Designing a minibinder against Cystatin-B

The target is Cystatin-B from Anguilla.

Target sequence: MGHIVGYHCPFTCDPKHCAVSKFSLIIMPLCGGTGAPQDATPEVQKICDEIKSQSEEDAGKKFDDFKAKSFASQVVAGTNYFIKVHVGGDDYVHLCVHRPLPCANQPLKLLRQETGKLHHEPIGYF

Starting binder: QPFSEEDIEEDIRQLRELFKNLRQLIERARRALENRDIEILIMTIQNIRSTIEDIREVIEMLRSA

Predicted starting complex, target first:
Amino acid sequence: MGHIVGYHCPFTCDPKHCAVSKFSLIIMPLCGGTGAPQDATPEVQKICDEIKSQSEEDAGKKFDDFKAKSFASQVVAGTNYFIKVHVGGDDYVHLCVHRPLPCANQPLKLLRQETGKLHHEPIGYF
Amino acid sequence: QPFSEEDIEEDIRQLRELFKNLRQLIERARRALENRDIEILIMTIQNIRSTIEDIREVIEMLRSA
Repeated sequence: MGHIVGYHCPFTCDPKHCAVSKFSLIIMPLCGGTGAPQDATPEVQKICDEIKSQSEEDAGKKFDDFKAKSFASQVVAGTNYFIKVHVGGDDYVHLCVHRPLPCANQPLKLLRQETGKLHHEPIGYF
Repeated sequence: QPFSEEDIEEDIRQLRELFKNLRQLIERARRALENRDIEILIMTIQNIRSTIEDIREVIEMLRSA
């Protein structure tokens, strides 16, 4: 018997004692069922195309190139995509994009962005 | 809240993945306790809580389908 169905964890912390942070999500990339970084796919490029305007607004500038290079993902309620995007020259940005559950019927949302990234910097969870 | 069968199937698939993640986290917590790696145990419990909240959100979405 390798599963616990319907289990409610008795270790659920008092909110005052359990400071849940996104730092824990960074630690999970290999253990939480998400894969190692992968080469970008047409689907990931479509996500980038749909999020481009939010990325530009957040960065305060327009990007002439916006080509996804690699990505990782994390299943939450929906999916978080972590995407390395080439934006021209030796300039890259890393995006954290939330794709809501299909039943939510809501658009993609840019959660976080790191600008000024270089070619050799791999995508990670942030 | 218009739900196609395809949308519901995707939510169920995500729910299966979340339960898989939860199972892996519980095993990691058990190993951390056995190894007395308290820092890892604390972080893993936080990830378990977050995963349970994600599961509850998917279930609630499905209930409103």

All structures and outcomes here are model predictions, not experimental results.

Problem: A variant of the binder has methionine in place of Asp11, glutamine in place of Asn47, aspartate in place of Ser50 and asparagine in place of Asp54. In which direction, if any, does predicted binding move?

Solution: Upward, making this the incumbent. The starting binder has no reliable placement, whereas now Met11 rests on target Leu101 and Cys103, and Asn54 on target Val76. Gln47 grazes target Leu30, and Asp50 has no lasting contact. Removing charges beside nonpolar residues plausibly helps, but no single edit can be credited.

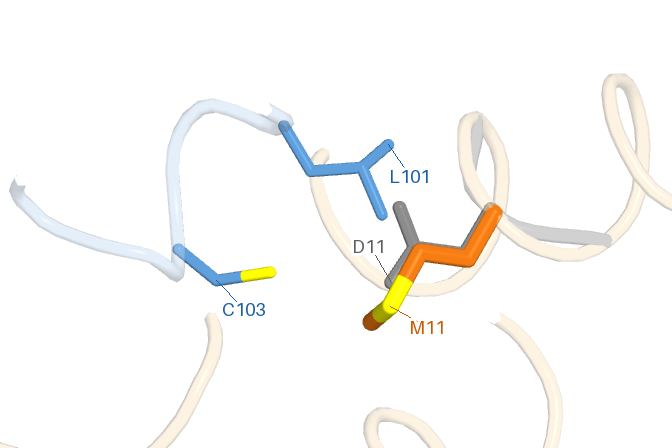
Methionine (orange) in place of Asp11 (gray, overlaid on the new pose), with target Leu101 and Cys103 (blue). These views use one predicted model apiece and draw its polar contacts as dashes; the description keeps to bonds found in a majority of the models.

Problem: What is leucine in place of Arg28, in the binder's first helix, likely to do to binding?

Solution: It is predicted to enhance it greatly, and the edit is kept. Arginine only brushes target Pro29 and Cys31, while leucine packs against Pro29 and Leu30. The binder shifts, bringing its Gln24, Leu25 and Met43 onto that pair, though its Asn21 loses contacts. This nonpolar patch appears to prefer a nonpolar partner.

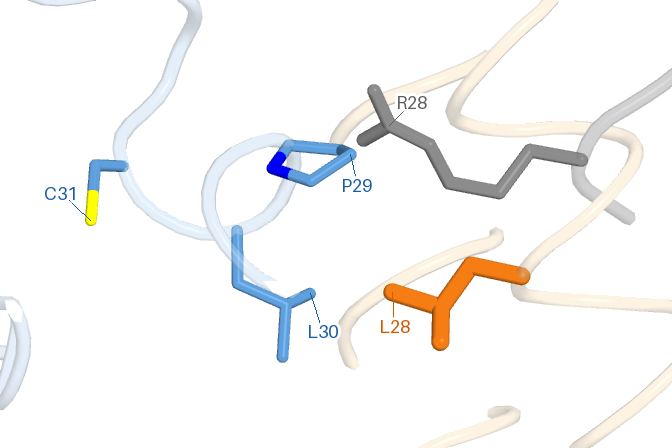
Leucine in place of Arg28, with target Pro29, Leu30 and Cys31.

Problem: With asparagine in place of Leu28, is the binder stronger or weaker than the incumbent?

Solution: Much weaker, as modelled. Asparagine keeps target Leu30 but loses Pro29, and the binder moves, breaking the hydrogen bond from its Gln47 to target Tyr125. Asparagine is near leucine in size, so polarity is the likely problem.

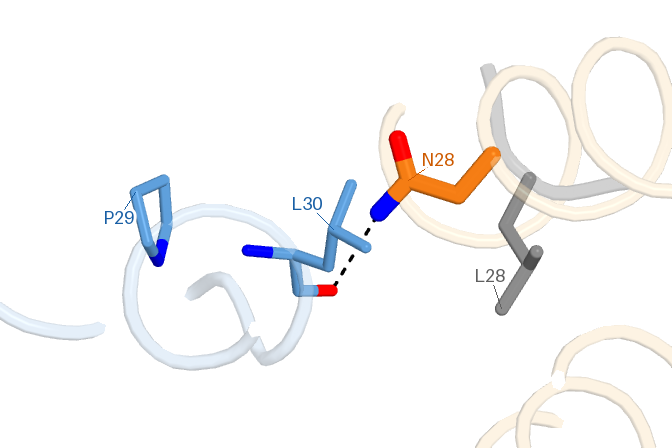
Asparagine in place of Leu28, with target Pro29 and Leu30.

Problem: Does tryptophan in place of Glu57, in the binder's second helix, sacrifice binding strength?

Solution: Yes, predicted strength falls sharply. Glu57 lies against target Ala77, and with tryptophan the binder cannot be placed reliably. The large ring may not fit there.

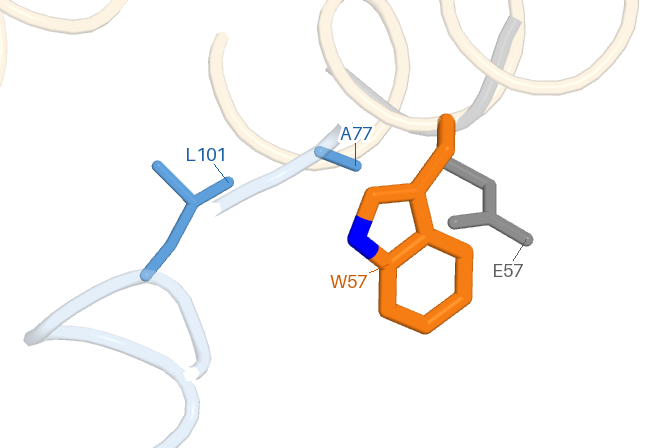
Tryptophan in place of Glu57, overlaid on the incumbent, with target Ala77 and Leu101.

Problem: For aspartate in place of the binder's Gln24, indicate the direction of any change in binding.

Solution: Essentially none is predicted, so the incumbent stays. Both side chains lean on target Pro29, a contact that seems to tolerate a shorter, charged residue.

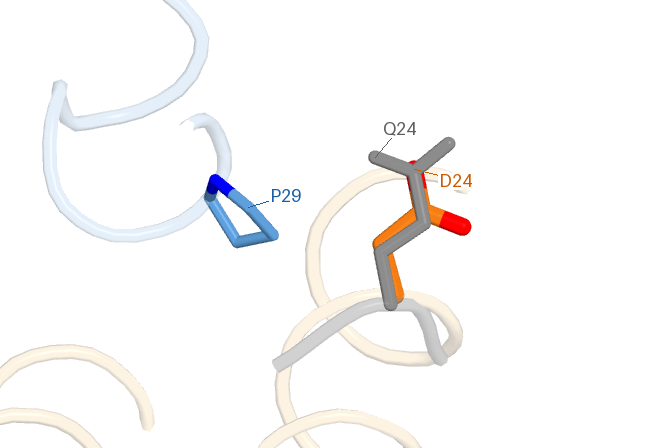
Aspartate in place of Gln24, with target Pro29.

Problem: What is arginine in place of the binder's Leu25 likely to do to binding?

Solution: Diminish it greatly, by prediction. Packing against target Pro29 gives way to a hydrogen bond with the target's Gly32 backbone. The binder shifts, and its Gln24, Met43 and Gln47 lose contacts. The new bond apparently cannot replace nonpolar packing.

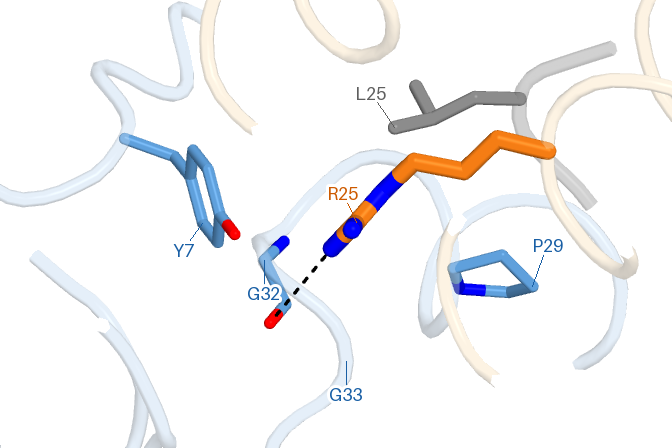
Arginine in place of Leu25, with target Tyr7, Pro29, Gly32 and Gly33.

Problem: Is the binder stronger or weaker with phenylalanine in place of Gln14, in its first helix?

Solution: Far weaker, as computed. Gln14 nestles against target Val75 and Gly78 and hydrogen-bonds to the latter's backbone, whereas the variant finds no dependable position. A rigid, nonpolar ring probably fits poorly against this backbone.

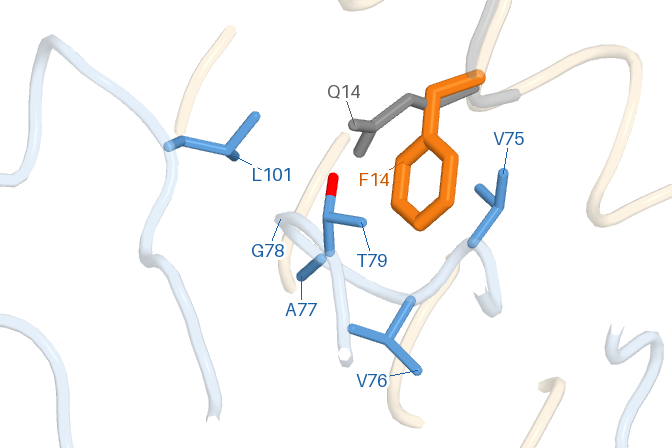
Phenylalanine in place of Gln14, overlaid on the incumbent, with target Val75 to Thr79 and Leu101.

Problem: Does isoleucine in place of the binder's Leu18 sacrifice binding strength?

Solution: Yes, predicted strength drops. Both residues meet target Val75 and Val76, although binder Asp7 loses target Pro102. The contacts do not clearly explain the decline.

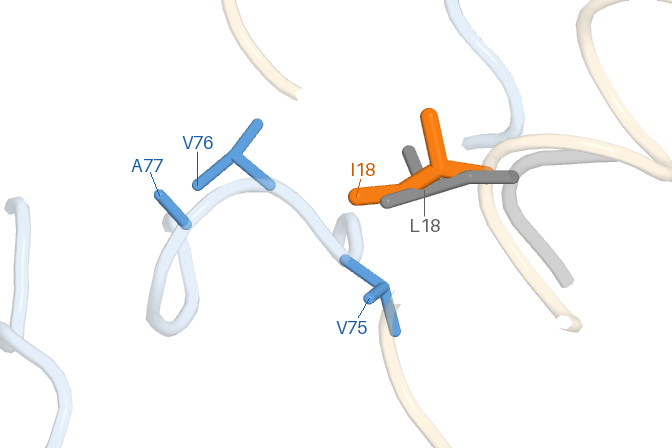
Isoleucine in place of Leu18, with target Val75, Val76 and Ala77.

Problem: With leucine in place of Gln47, in the binder's second helix, which way does binding move?

Solution: Steeply downward in the prediction. Gln47 sits on target Leu30 and hydrogen-bonds to its backbone and to target Tyr125. Leucine's side chain cannot form such bonds, which may be why the variant has no convincing placement.

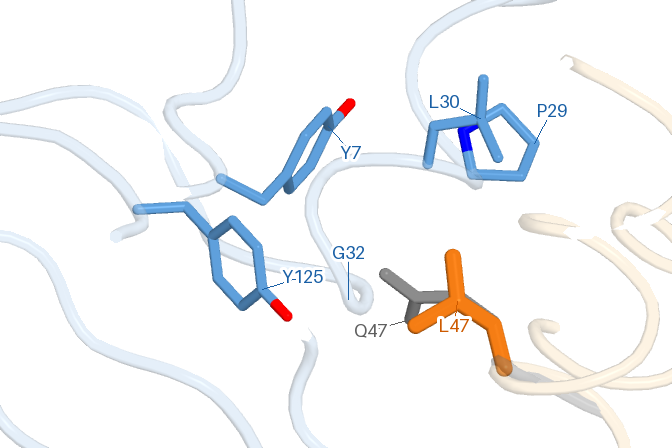
Leucine in place of Gln47, overlaid on the incumbent, with target Leu30, Gly32 and Tyr125.

Problem: What is leucine in place of the binder's Gln14 likely to do to binding?

Solution: It is expected to diminish it greatly. Leucine merely skims target Val75, Gly78 and Leu101, without glutamine's backbone hydrogen bond. The binder shifts and its Gln47 loses target Tyr125. As with phenylalanine, a nonpolar side chain seems unsuited here.

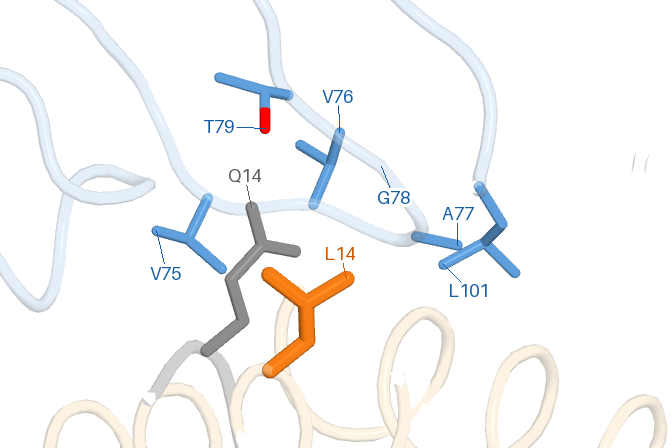
Leucine in place of Gln14, with target Val75 to Thr79 and Leu101.

Problem: Is the binder stronger or weaker with tryptophan in place of Phe3, alanine in place of Met11, lysine in place of Arg13 and aspartate in place of Asn21?

Solution: Much weaker, by prediction. Trp3 retains target Cys103, but Ala11 loses it and hardly reaches target Leu101. Lys13 lacks arginine's faint touch on target Val75. Asp21 gains target Leu30, Cys31 and a hydrogen bond to the Gly32 backbone, while a shift takes binder Gln24 and Leu25 off target Pro29. Lost nonpolar packing may be responsible, but the edits cannot be separated.

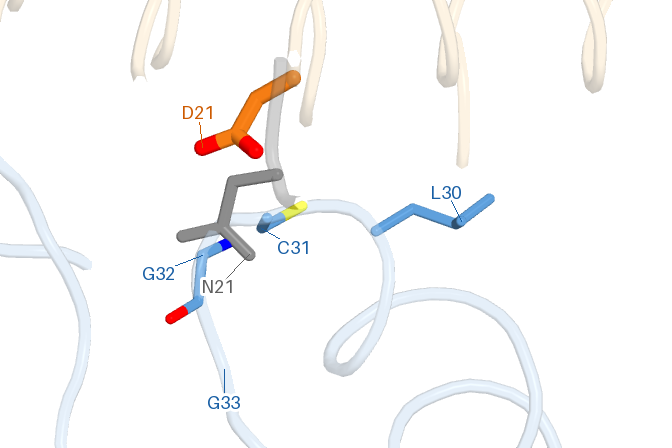
Aspartate in place of Asn21, with target Leu30 to Gly33.

Problem: Does valine in place of Ile40, in the binder's second helix, sacrifice binding strength?

Solution: No, predicted strength is preserved, and the incumbent stays. Isoleucine only grazes target Leu30 and valine makes no persistent contact, so there is probably little to lose.

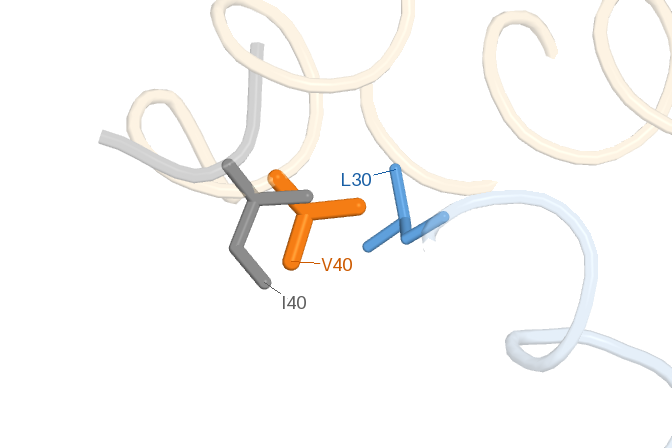
Valine in place of Ile40, with target Leu30.

Problem: For methionine in place of the binder's Leu25, indicate the direction of any change in binding.

Solution: Upward: predicted binding improves, and this becomes the incumbent. Methionine keeps target Pro29 and also reaches Gly32, whose backbone gains a hydrogen bond from binder Gln47. Binder Asp7 moves to target Cys103, and binder Gln24 to target Met28. Unlike arginine, methionine adds reach while staying nonpolar, which may explain the gain.

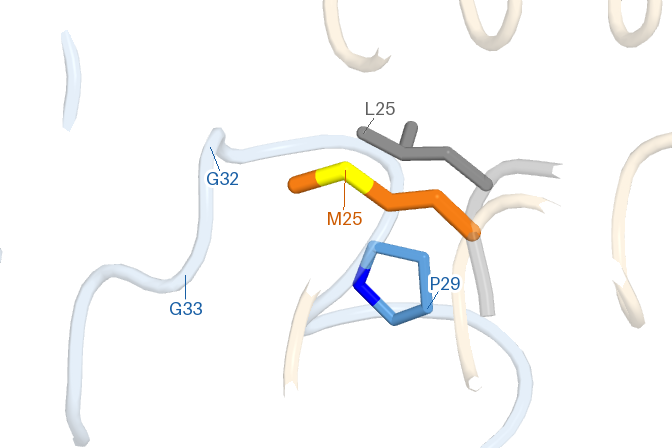
Methionine in place of Leu25, with target Pro29, Gly32 and Gly33.

Problem: The binder receives phenylalanine in place of Asp7, tryptophan in place of Arg13, aspartate in place of Glu17 and leucine in place of Ile40. What is this likely to do to binding?

Solution: Diminish it greatly, as modelled. In the incumbent, Asp7 meets target Cys103 and Glu17 meets target Val75, while Arg13 and Ile40 make little contact. The variant has no trustworthy placement, so contacts cannot identify the harmful edit or edits.

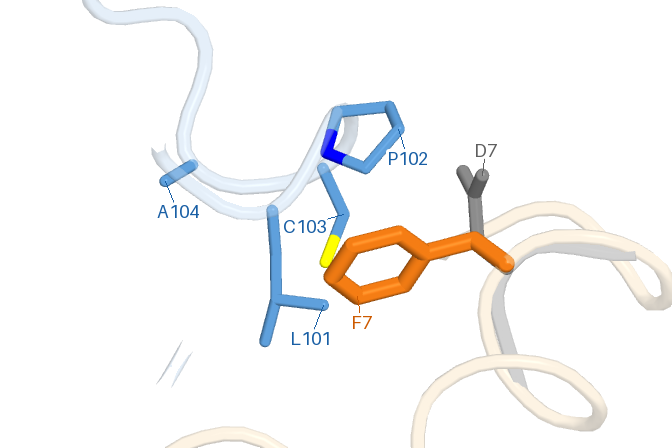
Phenylalanine in place of Asp7, overlaid on the incumbent, with target Leu101 to Ala104.

Problem: With threonine in place of Gln14, is the binder stronger or weaker than the incumbent?

Solution: Neither: it is predicted to be about on par, and glutamine stays. Threonine lightly touches target Val75, Val76, Gly78 and Leu101, while binder Glu10 and Ile40 gain packing that may compensate. The hydrogen bond to target Gly78 thus seems dispensable, and threonine's polarity or small size may distinguish it from leucine and phenylalanine.

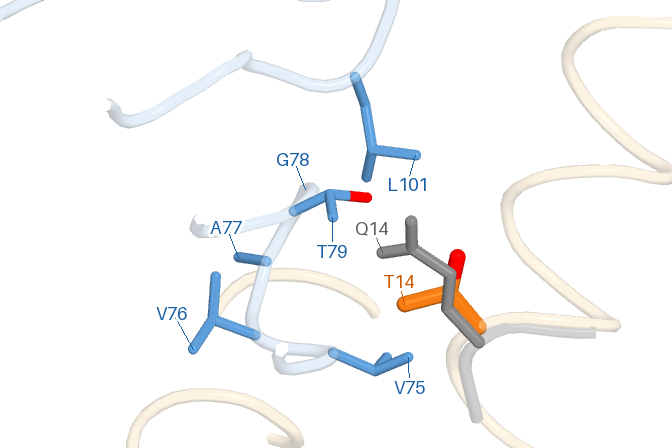
Threonine in place of Gln14, with target Val75 to Thr79 and Leu101.

Problem: Does leucine in place of Met43, in the binder's second helix, sacrifice binding strength?

Solution: No, computed strength holds, though the edit is not adopted. Packing against target Leu30 fades to a light touch, suggesting that this contact is secondary.

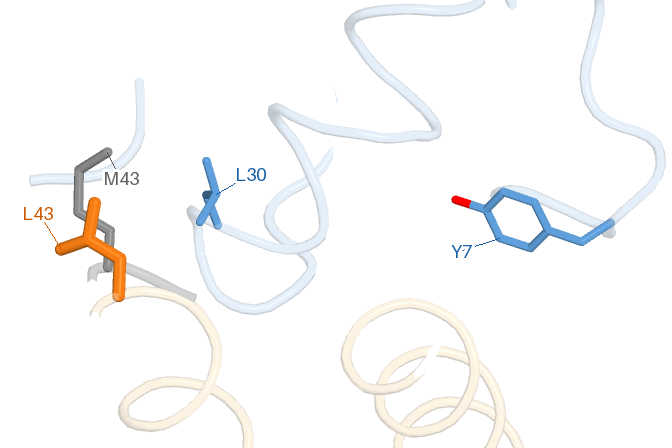
Leucine in place of Met43, with target Tyr7 and Leu30.

Problem: With valine in place of the binder's Thr44, which way does binding move?

Solution: Neither way, by prediction, so the incumbent remains. Threonine brushes target Leu30, and the similarly shaped valine brushes both Pro29 and Leu30. Neither seems close enough to matter.

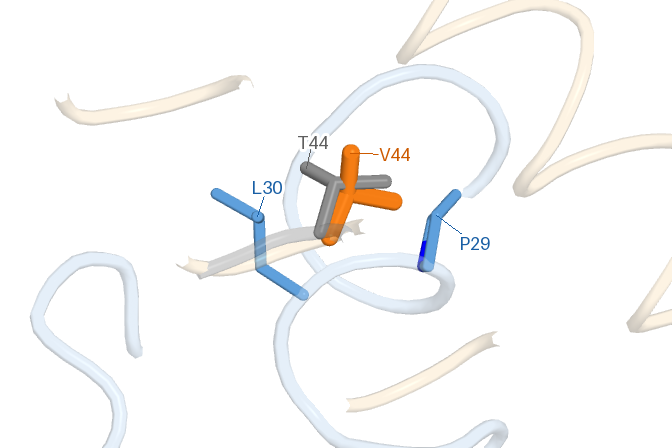
Valine in place of Thr44, with target Pro29 and Leu30.

Problem: The binder receives proline in place of Phe3, asparagine in place of Gln14, arginine in place of Leu28 and serine in place of Asp50. What is this likely to do to binding?

Solution: It is predicted to diminish it. Pro3 keeps target Cys103, and Asn14 hydrogen-bonds to the target's Val76 and Gly78 backbones. However, Arg28 gives up leucine's packing on target Pro29 and Leu30, Ser50 loses target Gly2, and the binder shifts. Arginine is a plausible cause, given the earlier single edit at position 28, but is not isolated here.

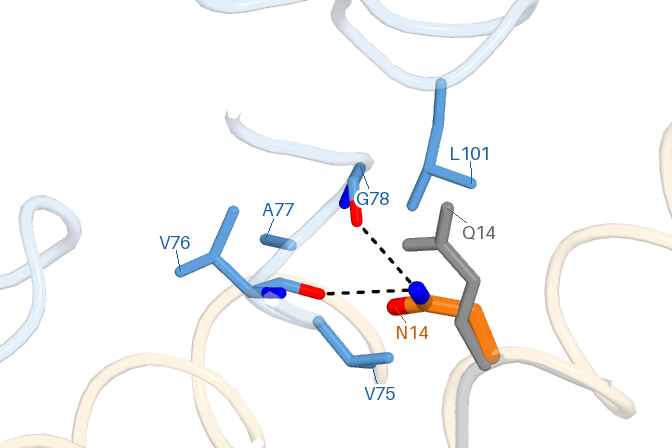
Asparagine in place of Gln14, with the old binder overlaid and target Val75 to Gly78 and Leu101.

The best design overall, predicted to bind far better than the start, carries the edits to Met11, Met25, Leu28, Gln47, Asp50 and Asn54.

Its sequence: QPFSEEDIEEMIRQLRELFKNLRQMIELARRALENRDIEILIMTIQQIRDTIENIREVIEMLRSA

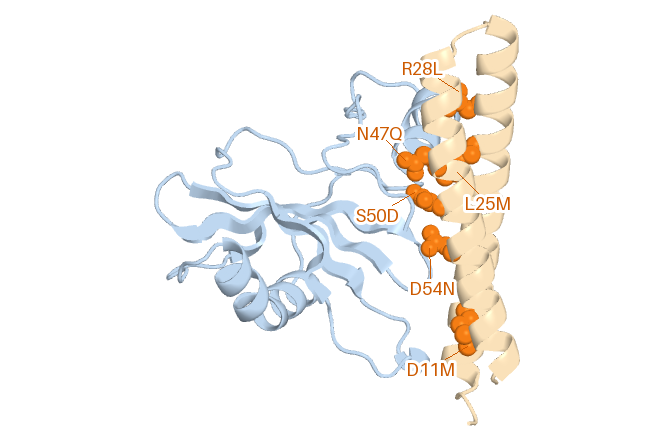
The final complex, with the target pale blue, the binder pale orange and side chains that differ from the start as orange spheres.

The predictions favor nonpolar side chains against target Pro29 and Leu30, best supplied by binder Met25 and Leu28. Beside them they favor glutamine at binder position 47, hydrogen-bonding to target Tyr125 and the Leu30 and Gly32 backbones. Along target Val75 to Gly78, they favor a polar glutamine or threonine at binder position 14, leucine over isoleucine at 18, and glutamate over tryptophan at 57. Binder Met11 and Met61 cover target Leu101 and Cys103, though neither is tested alone.

Binder positions 24, 40, 43 and 44 tolerate the modest edits tried. The predictions disfavor arginine at 25 or 28, asparagine at 28, leucine or phenylalanine at 14, and leucine at 47.